Designing a nanobody against 6-carboxy-5,6,7,8-tetrahydropterin synthase

The target is a bacterial 6-carboxy-5,6,7,8-tetrahydropterin synthase, with this sequence: MLLLTKKTRFCCSHTLRKKEWNDQKNFEVFGQCSNLHGHNYILEVTVRGDINDESGMIINLNTVGKIVNEKIVNVIDHTNLNTDIPAFTDRVPTLENMVMVFWDWLEQALPPGTLAKLTLYETENNKIEYTKE

The starting nanobody, numbered sequentially along its chain, is: QVQLVESGGGLVQAGGSLRLSCAASESLSSFSIIGWFRQAPGPEREFVATIVQSLDGDYYRNSVKGRFTISRDNAKNTVYLQMNNMKPEDTAVYYCAARERVDIGEFSGRFYWGQGTQVTVSS

Computed backbone of the complex, before any changes:
């Protein structure tokens, strides 16, 4: 099976906090991440499919790049996730929740069955991978 | 430079209605996000309702769902917020905000903010 990956970068800020919890509980659960901070994220979007006999491609990488730019970068780059982005006003913007929200946005924009995996790095040392199988 | 001008704020009794308008200085299609945020007394503004054109969707804060409706008139470059069944906790300065849509490799799109309009809900 061929897998094709498009890498995209963006930055945003967030606070890992629940509104229902006081400062002490938020710090106990999230530590320093309960303070406002940001990351330079790397998002790898992995797609699958059969090679088209005429083009020799699974999908045009420029098309994937445009979709990711429109659905991710144009929505969240240089934003505060907690205050600016609807998906995170009532959902803690953890790496886990971010990657699942991004999956939903991209799955709706890509041809059915095309999206194979998302990999989201918040640092070079920390990543999450998500597949829907 | 994008300008956003809010109107329609004021005083309303609990259970009442107001309609806010936001006129943009350019086509609404230039924005990836446009809509309404509010700031009550305190440090933090909050999302109220937005049209996220990049996601082809309208989004609402849970506390306003079913009471507030966002809409647009593309010919007039105007976004509206219809606020029904208003509650004292809806009291805030309401800001129109829009995020510029940008191409791959350009600088990040700017958020533009209106000057804000006061909405006060008396009990």
């Amino acid at each position: 099976m061929l897998l094709l990956t498009k890498k995209t970068r963006f930055c945003c800020s967030h606070t890992l906090r629940k509104k229902e919890w006081n400062d002490q509980k938020n710090f106990e659960v999230f530590g320093q991440c309960s303070n406002l901070h940001g990351h330079n994220y790397i998002l790898e979007v992995t797609v699958r499919g059969d090679i088209n006999d005429e083009s020799g491609m699974i999908i045009n990488l420029n098309t994937v790049g445009k979709i990711v730019n429109e659905k991710i970068v144009n929505v969240i780059d240089h934003t505060n996730l907690n205050t600016d982005i609807p998906a995170f006003t009532d959902r803690v913007p953890t790496l886990e929740n971010m990657v699942m929200v991004f999956w939903d946005w991209l799955e709706q924009a890509l041809p059915p069955g095309t999206l194979a995996k998302l990999t989201l790095y918040e640092t070079e040392n920390n990543k999450i991978e998500y597949t829907k199988e | 430079q994008v300008q956003l001008v809010e109107s329609g704020g004021g005083l309303v009794q609990a259970g009442g209605s107001l309609r806010l308008s936001c006129a943009a200085s350019e086509s609404l299609s230039s924005f990836s996000i446009i809509g309404w945020f509010r700031q009550a007394p305190g440090p933090e503004r909050e999302f109220v309702a937005t049209i996220v054109q990049s996601l082809d969707g309208d989004y609402y804060r849970n506390s306003v769902k079913g009471r507030f409706t966002i809409s647009r008139d593309n010919a007039k470059n105007t976004v509206y917020l219809q606020m029904n069944n208003m509650k004292p906790e809806d009291t805030a300065v309401y800001y129109c905000a829009a995020r510029e849509r940008v191409d791959i490799g350009e600088f990040s799109g700017r958020f533009y903010w209106g000057q804000g309009t006061q909405v006060t809900v008396s009990s």

Every structure and binding effect described here is a computer prediction, and none is a laboratory result.

Trial 1. We begin with glycine in place of Ser108, in the binder's CDR3, and it scores above the starting design. The serine rests against the target's Asp77 and hydrogen-bonds to it, whereas glycine only grazes Asp77 and His78. Apparently that bond is dispensable, though the contacts do not explain the gain. This variant becomes the parent sequence, the one we build on and compare against.

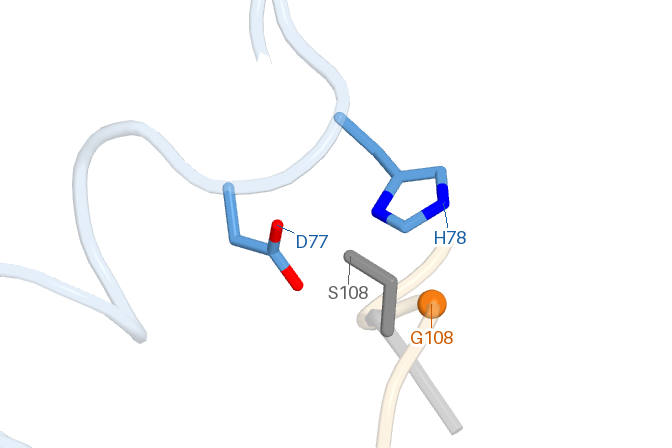
Glycine in place of Ser108 near the target's Asp77 and His78, with the old side chain gray, the new residue orange and target residues blue. These views use one predicted model apiece and draw its polar contacts as dashes; only those that persist from model to model count as bonds in the text.

Trial 2. Next come lysine in place of Ser54 in CDR2, with leucine in place of Asp103 and proline in place of Phe111 in CDR3. Together they are predicted to diminish binding sharply, and no reliable pose emerges. In the parent, Ser54 hydrogen-bonds to the target's Glu70 and Lys71, while the other two residues make only glancing contact. That makes position 54 a suspect, but we cannot separate the substitutions here.

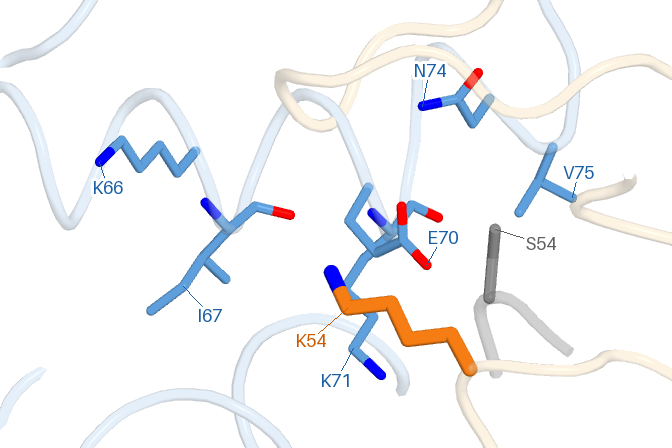
Lysine in place of Ser54, laid onto the parent's pose near the target's Glu70, Lys71 and Asn74.

Trial 3. Aspartate in place of Leu55, in CDR2, is computed to be highly unfavorable. The leucine lies against the target's Lys71, Val75 and Trp105, and without it the model cannot place the binder with confidence. A carboxylate might pair with the lysine, but it is probably a poor match for the greasy valine and tryptophan.

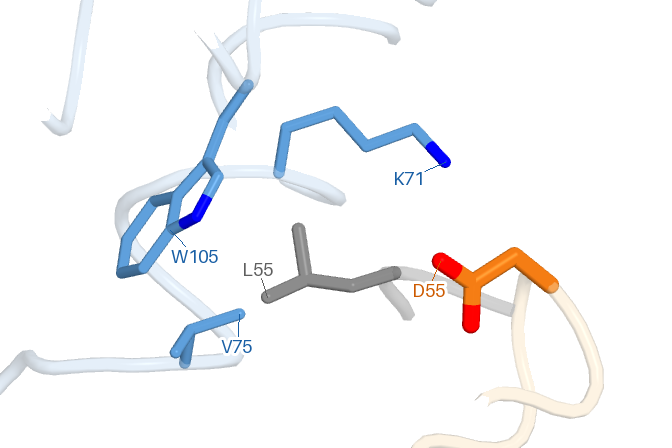
Aspartate in place of Leu55, laid onto the parent's pose beside the target's Lys71, Val75 and Trp105.

Trial 4. Now take arginine in place of Ser54, methionine in place of Arg101 and lysine in place of Val102. The combination scores far below the parent sequence, with no trustworthy pose. Methionine cannot keep the salt bridge from Arg101 to the target's Glu70, and arginine is much larger than the serine it replaces. Val102 uses its backbone to bond with the target's Asn69 and Asn74, so that substitution is harder to judge.

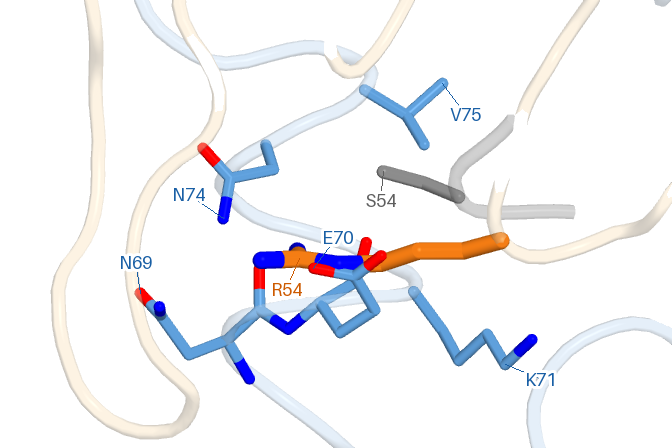
Arginine in place of Ser54, laid onto the parent's pose near the target's Glu70, Lys71 and Asn74.

Trial 5. In CDR1, asparagine in place of Ser32 is predicted to diminish binding. It keeps the hydrogen bond to the backbone of the target's Asn74 but loses the packing on that residue. Elsewhere, the binder's Asn62 gains packing on Asp90, while Ser54 gives up a bond to Glu70, Asp56 its salt bridge to Lys71, and Arg99 its bond to Val73. The larger side chain seems to nudge the neighboring loops out of position.

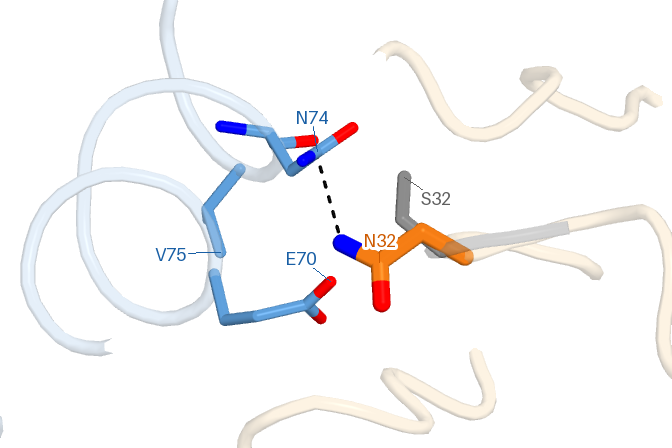
Asparagine in place of Ser32, with the target's Glu70, Asn74 and Val75.

Trial 6. With leucine in place of Asp56, in CDR2, the design scores far below the parent sequence. The aspartate forms a salt bridge with the target's Lys71, which leucine cannot do, and the pose becomes uncertain. Since nothing else is substituted, we can infer that this charge pair helps hold the loop on the target.

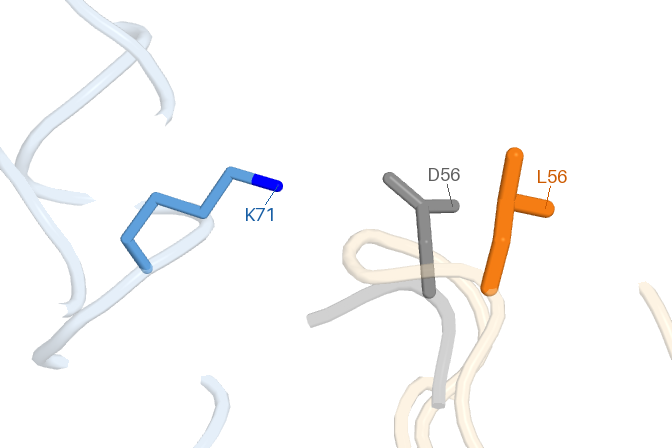
Leucine in place of Asp56, laid onto the parent's pose beside the target's Lys71.

Trial 7. Tyrosine in place of Phe107, in CDR3, leaves predicted binding about the same. Either ring leans on the target's His78, and the added hydroxyl finds no hydrogen-bond partner on the target. We keep the phenylalanine.

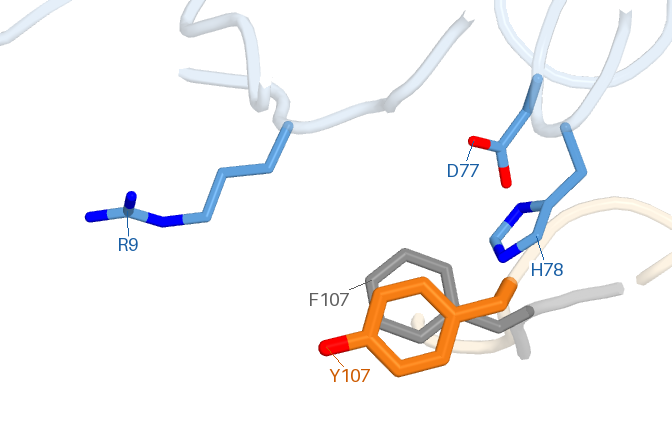
Tyrosine in place of Phe107, with the target's Arg9, Asp77 and His78.

Trial 8. Here we have tyrosine in place of Ser32, arginine in place of Phe107 and glutamine in place of Gly108. The set is computed to be very unfavorable, and the binder has no dependable placement. Tyrosine may crowd the target's Asn74, which would fit the asparagine result at position 32. But the aromatic contact with His78 is also removed, so the cause stays open.

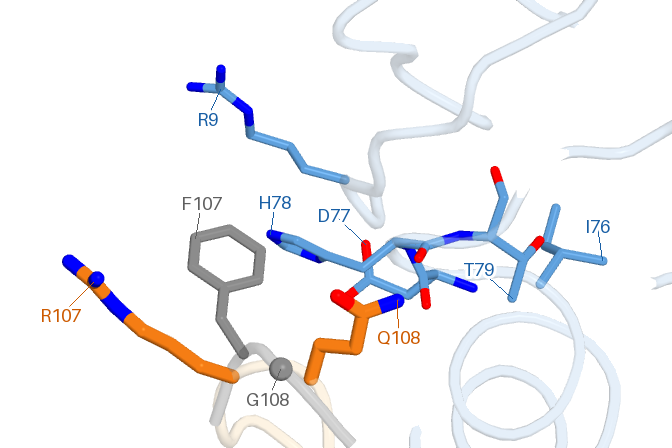
Glutamine in place of Gly108 and arginine in place of Phe107, laid onto the parent's pose near the target's Asp77 and His78.

Trial 9. Within CDR3, alanine in place of Arg99, histidine in place of Arg101 and leucine in place of Gly108 score far below the parent sequence. No convincing complex is modelled. Arg99 normally bonds to the target's backbone at Val73, Asn74 and Asp77, and Arg101 pairs with Glu70. Removing both long, positive side chains is a plausible cause, although the leucine may contribute.

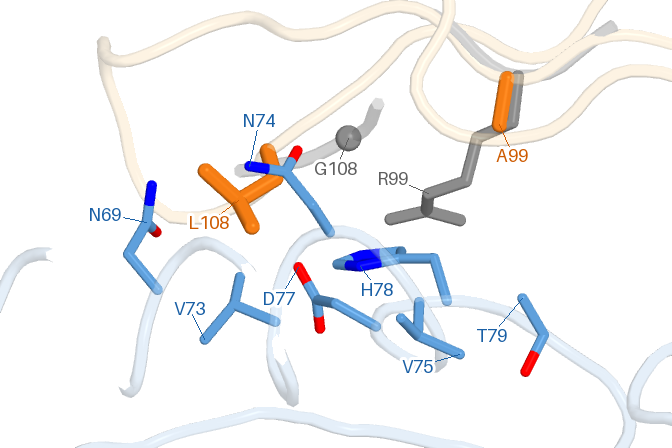
Alanine in place of Arg99 and leucine in place of Gly108, laid onto the parent's pose near the target's Asn74, Asp77 and His78.

Trial 10. Consider lysine in place of Ser54, tyrosine in place of Arg99 and alanine in place of Val102. These are predicted to diminish binding greatly, leaving the pose unresolved. Arg99 reaches the target's backbone where a helix gives way to a loop, and a rigid, neutral ring may be unable to imitate it. The serine's bonds to the target's Glu70 are also at stake, so no single substitution takes the blame.

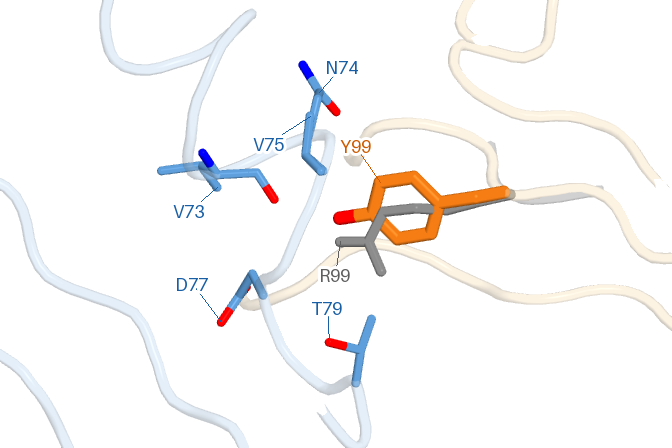
Tyrosine in place of Arg99, laid onto the parent's pose near the target's Val73, Asn74 and Asp77.

Trial 11. Lysine in place of Arg99, on its own, is predicted to boost binding. Of the arginine's backbone partners on the target it keeps only Asp77, and it now lies along Thr79, while the binder's Arg101 settles against Asn74. A slimmer side chain with the same charge may simply fit better. Lys99 joins Gly108 in the parent sequence.

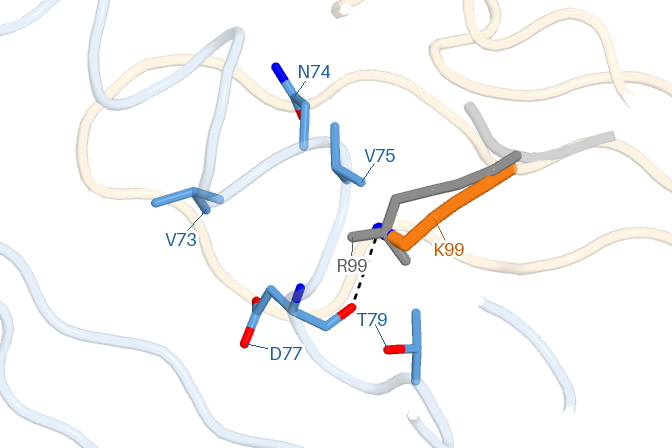
Lysine in place of Arg99, with the target's Asn74, Asp77 and Thr79.

Trial 12. Threonine in place of Gly109, in CDR3, scores about level with the parent sequence. Neither residue stays in contact with the target. The binder's Arg101 gains packing on Glu70, while Gly108 loses a backbone bond to Asp77 that it makes in the current parent. These shifts may cancel, and the glycine stays.

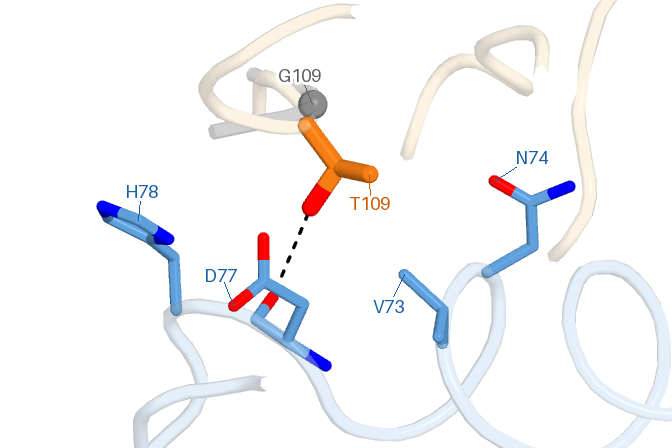
Threonine in place of Gly109, with the target's Asn74, Asp77 and His78.

Trial 13. Histidine in place of Gly108 is computed to be roughly neutral. It trades the backbone bond to the target's Asp77 for packing on His78, and the binder's Arg101 lifts off Asn74. There is evidently room for a ring, so small size alone is unlikely to explain glycine's earlier gain. The parent sequence is unchanged.

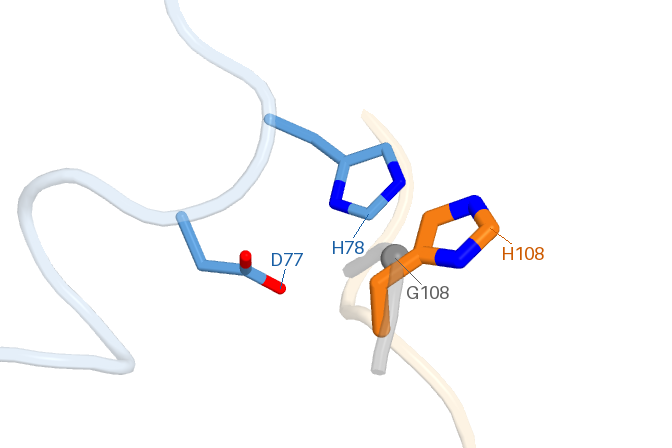
Histidine in place of Gly108, beside the target's Asp77 and His78.

Trial 14. We turn to glutamine in place of Lys99, serine in place of Val102 and glutamine in place of Ile104. This CDR3 variant scores far below the parent sequence and yields no credible pose. It removes the positive charge near the target's Asp77, along with the isoleucine that rests on the target's Lys66 and Asn69. Either loss could matter, and the serine's share cannot be read from this trial.

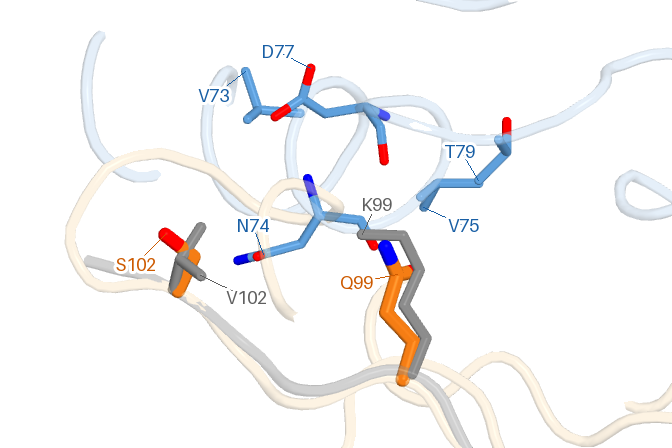
Glutamine in place of Lys99 and serine in place of Val102, laid onto the parent's pose near the target's Asn74, Asp77 and Thr79.

Trial 15. By itself, lysine in place of Ser54 is computed to be strongly unfavorable. This time we have a pose to inspect. The lysine touches the target's Glu70 and Lys71 and keeps the backbone bond to Lys71, but the hydrogen bonds to Glu70 vanish. The binder also loses the Asp56 salt bridge and the packing of Arg101 on Asn74, despite new contacts from Val52 and Phe107. A long, positive side chain probably disturbs Lys71, which could also account for the earlier combinations with lysine or arginine here.

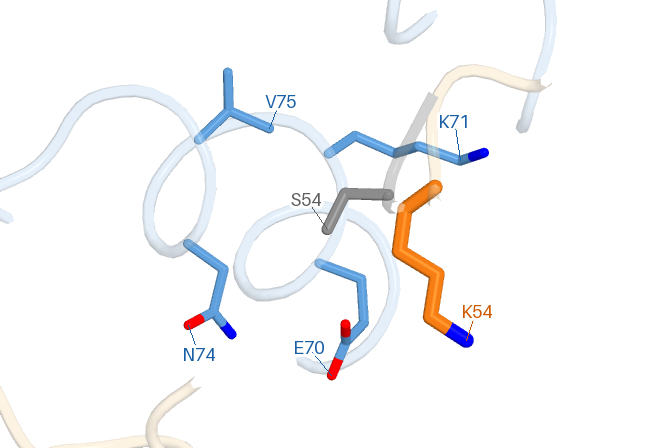
Lysine in place of Ser54, with the target's Glu70, Lys71, Asn74 and Val75.

Trial 16. Serine in place of Val102, alone, makes little difference to predicted binding. The backbone bonds to the target's Asn69 and Asn74 survive, and the hydroxyl adds a bond to Asn74 without clear benefit. The drop in trial 14 therefore more likely involves position 99 or 104. Valine is retained.

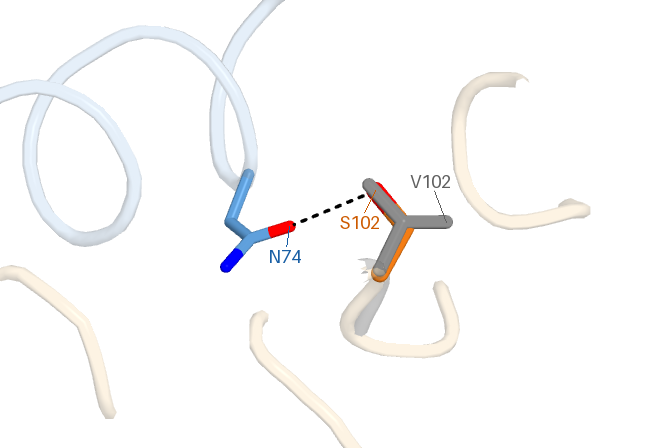
Serine in place of Val102, beside the target's Asn74.

Trial 17. Now come aspartate in place of Ser29 in CDR1, isoleucine in place of Val52 in CDR2 and leucine in place of Glu100 in CDR3. Together they are predicted to boost binding substantially. Where valine only brushes the target's Val75, isoleucine sits against both Val75 and Pro86, a good nonpolar match. Position 29 has no lasting target contact, and position 100 still just skims Asn74. Elsewhere, the binder's Arg61 is no longer close to the like-charged Lys19, and Gly108 loses its bond to Asp77. The added packing is an appealing explanation, but it is not tested alone. All three substitutions enter the parent sequence.

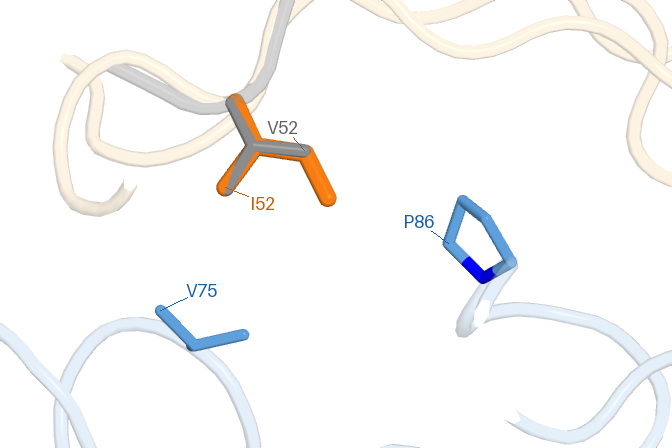
Isoleucine in place of Val52, with the target's Val75 and Pro86.

Trial 18. Phenylalanine in place of Ile52 scores below the parent sequence. The ring keeps the target's Val75 and Pro86 and reaches Ile85, while the binder's Lys99 and Ile104 gain contacts with Val73 and Gly65. However, Asn62 in the framework loses its hydrogen bond to the target's Asp90. The ring may be too bulky, shifting the binder even as it touches more of the target, and isoleucine stays.

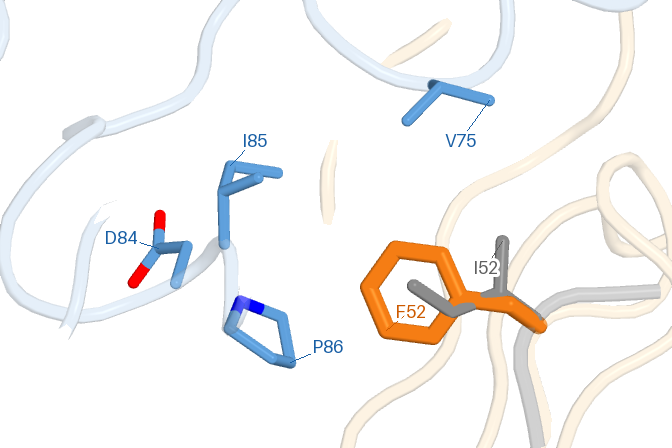
Phenylalanine in place of Ile52, with the target's Val75, Ile85 and Pro86.

The best design overall comes from trial 17 and carries Asp29, Ile52, Lys99, Leu100 and Gly108. It scores far above the starting nanobody, and its interface is modelled with confidence. Its sequence is: QVQLVESGGGLVQAGGSLRLSCAASESLDSFSIIGWFRQAPGPEREFVATIIQSLDGDYYRNSVKGRFTISRDNAKNTVYLQMNNMKPEDTAVYYCAAKLRVDIGEFGGRFYWGQGTQVTVSS

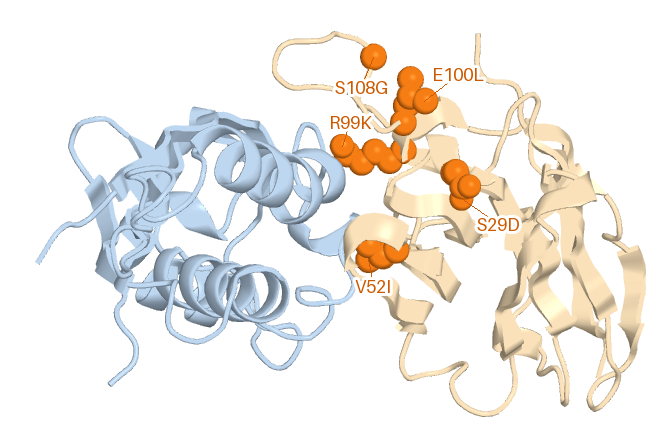
The final complex, with the target pale blue, the binder pale orange and the side chains that differ from the start as orange spheres.

So what does this target want? Around its Glu70 and Lys71, the predictions favor a small hydrogen-bonding serine at binder position 54 and an acid at 56, with Arg101 supplying the opposite charge to Glu70. On the nonpolar surface of Val75, Pro86 and Trp105, they favor aliphatic side chains, namely Leu55 and probably Ile52. Along the target's backbone from Asn74 to Asp77, they favor serine at 32 and lysine over arginine at 99.

The binder's Ile33, Phe37, Phe47, Tyr59, Ile104 and Phe111 provide further packing, and Asn62 bonds to Asp90, though none is tested individually. Position 102 appears to work through its backbone, and positions 107 to 109 allow some variation, with glycine preferred to serine at 108.

The predictions argue against a long, positive side chain at 54, an acid at 55, loss of the acid at 56, and extra bulk at 32 or beyond isoleucine at 52. Every combination that removes the positive charge at 99 or 101 also fares badly. Above all, they favor substitutions that fit while leaving the bonds around Glu70, Lys71 and Asn74 intact.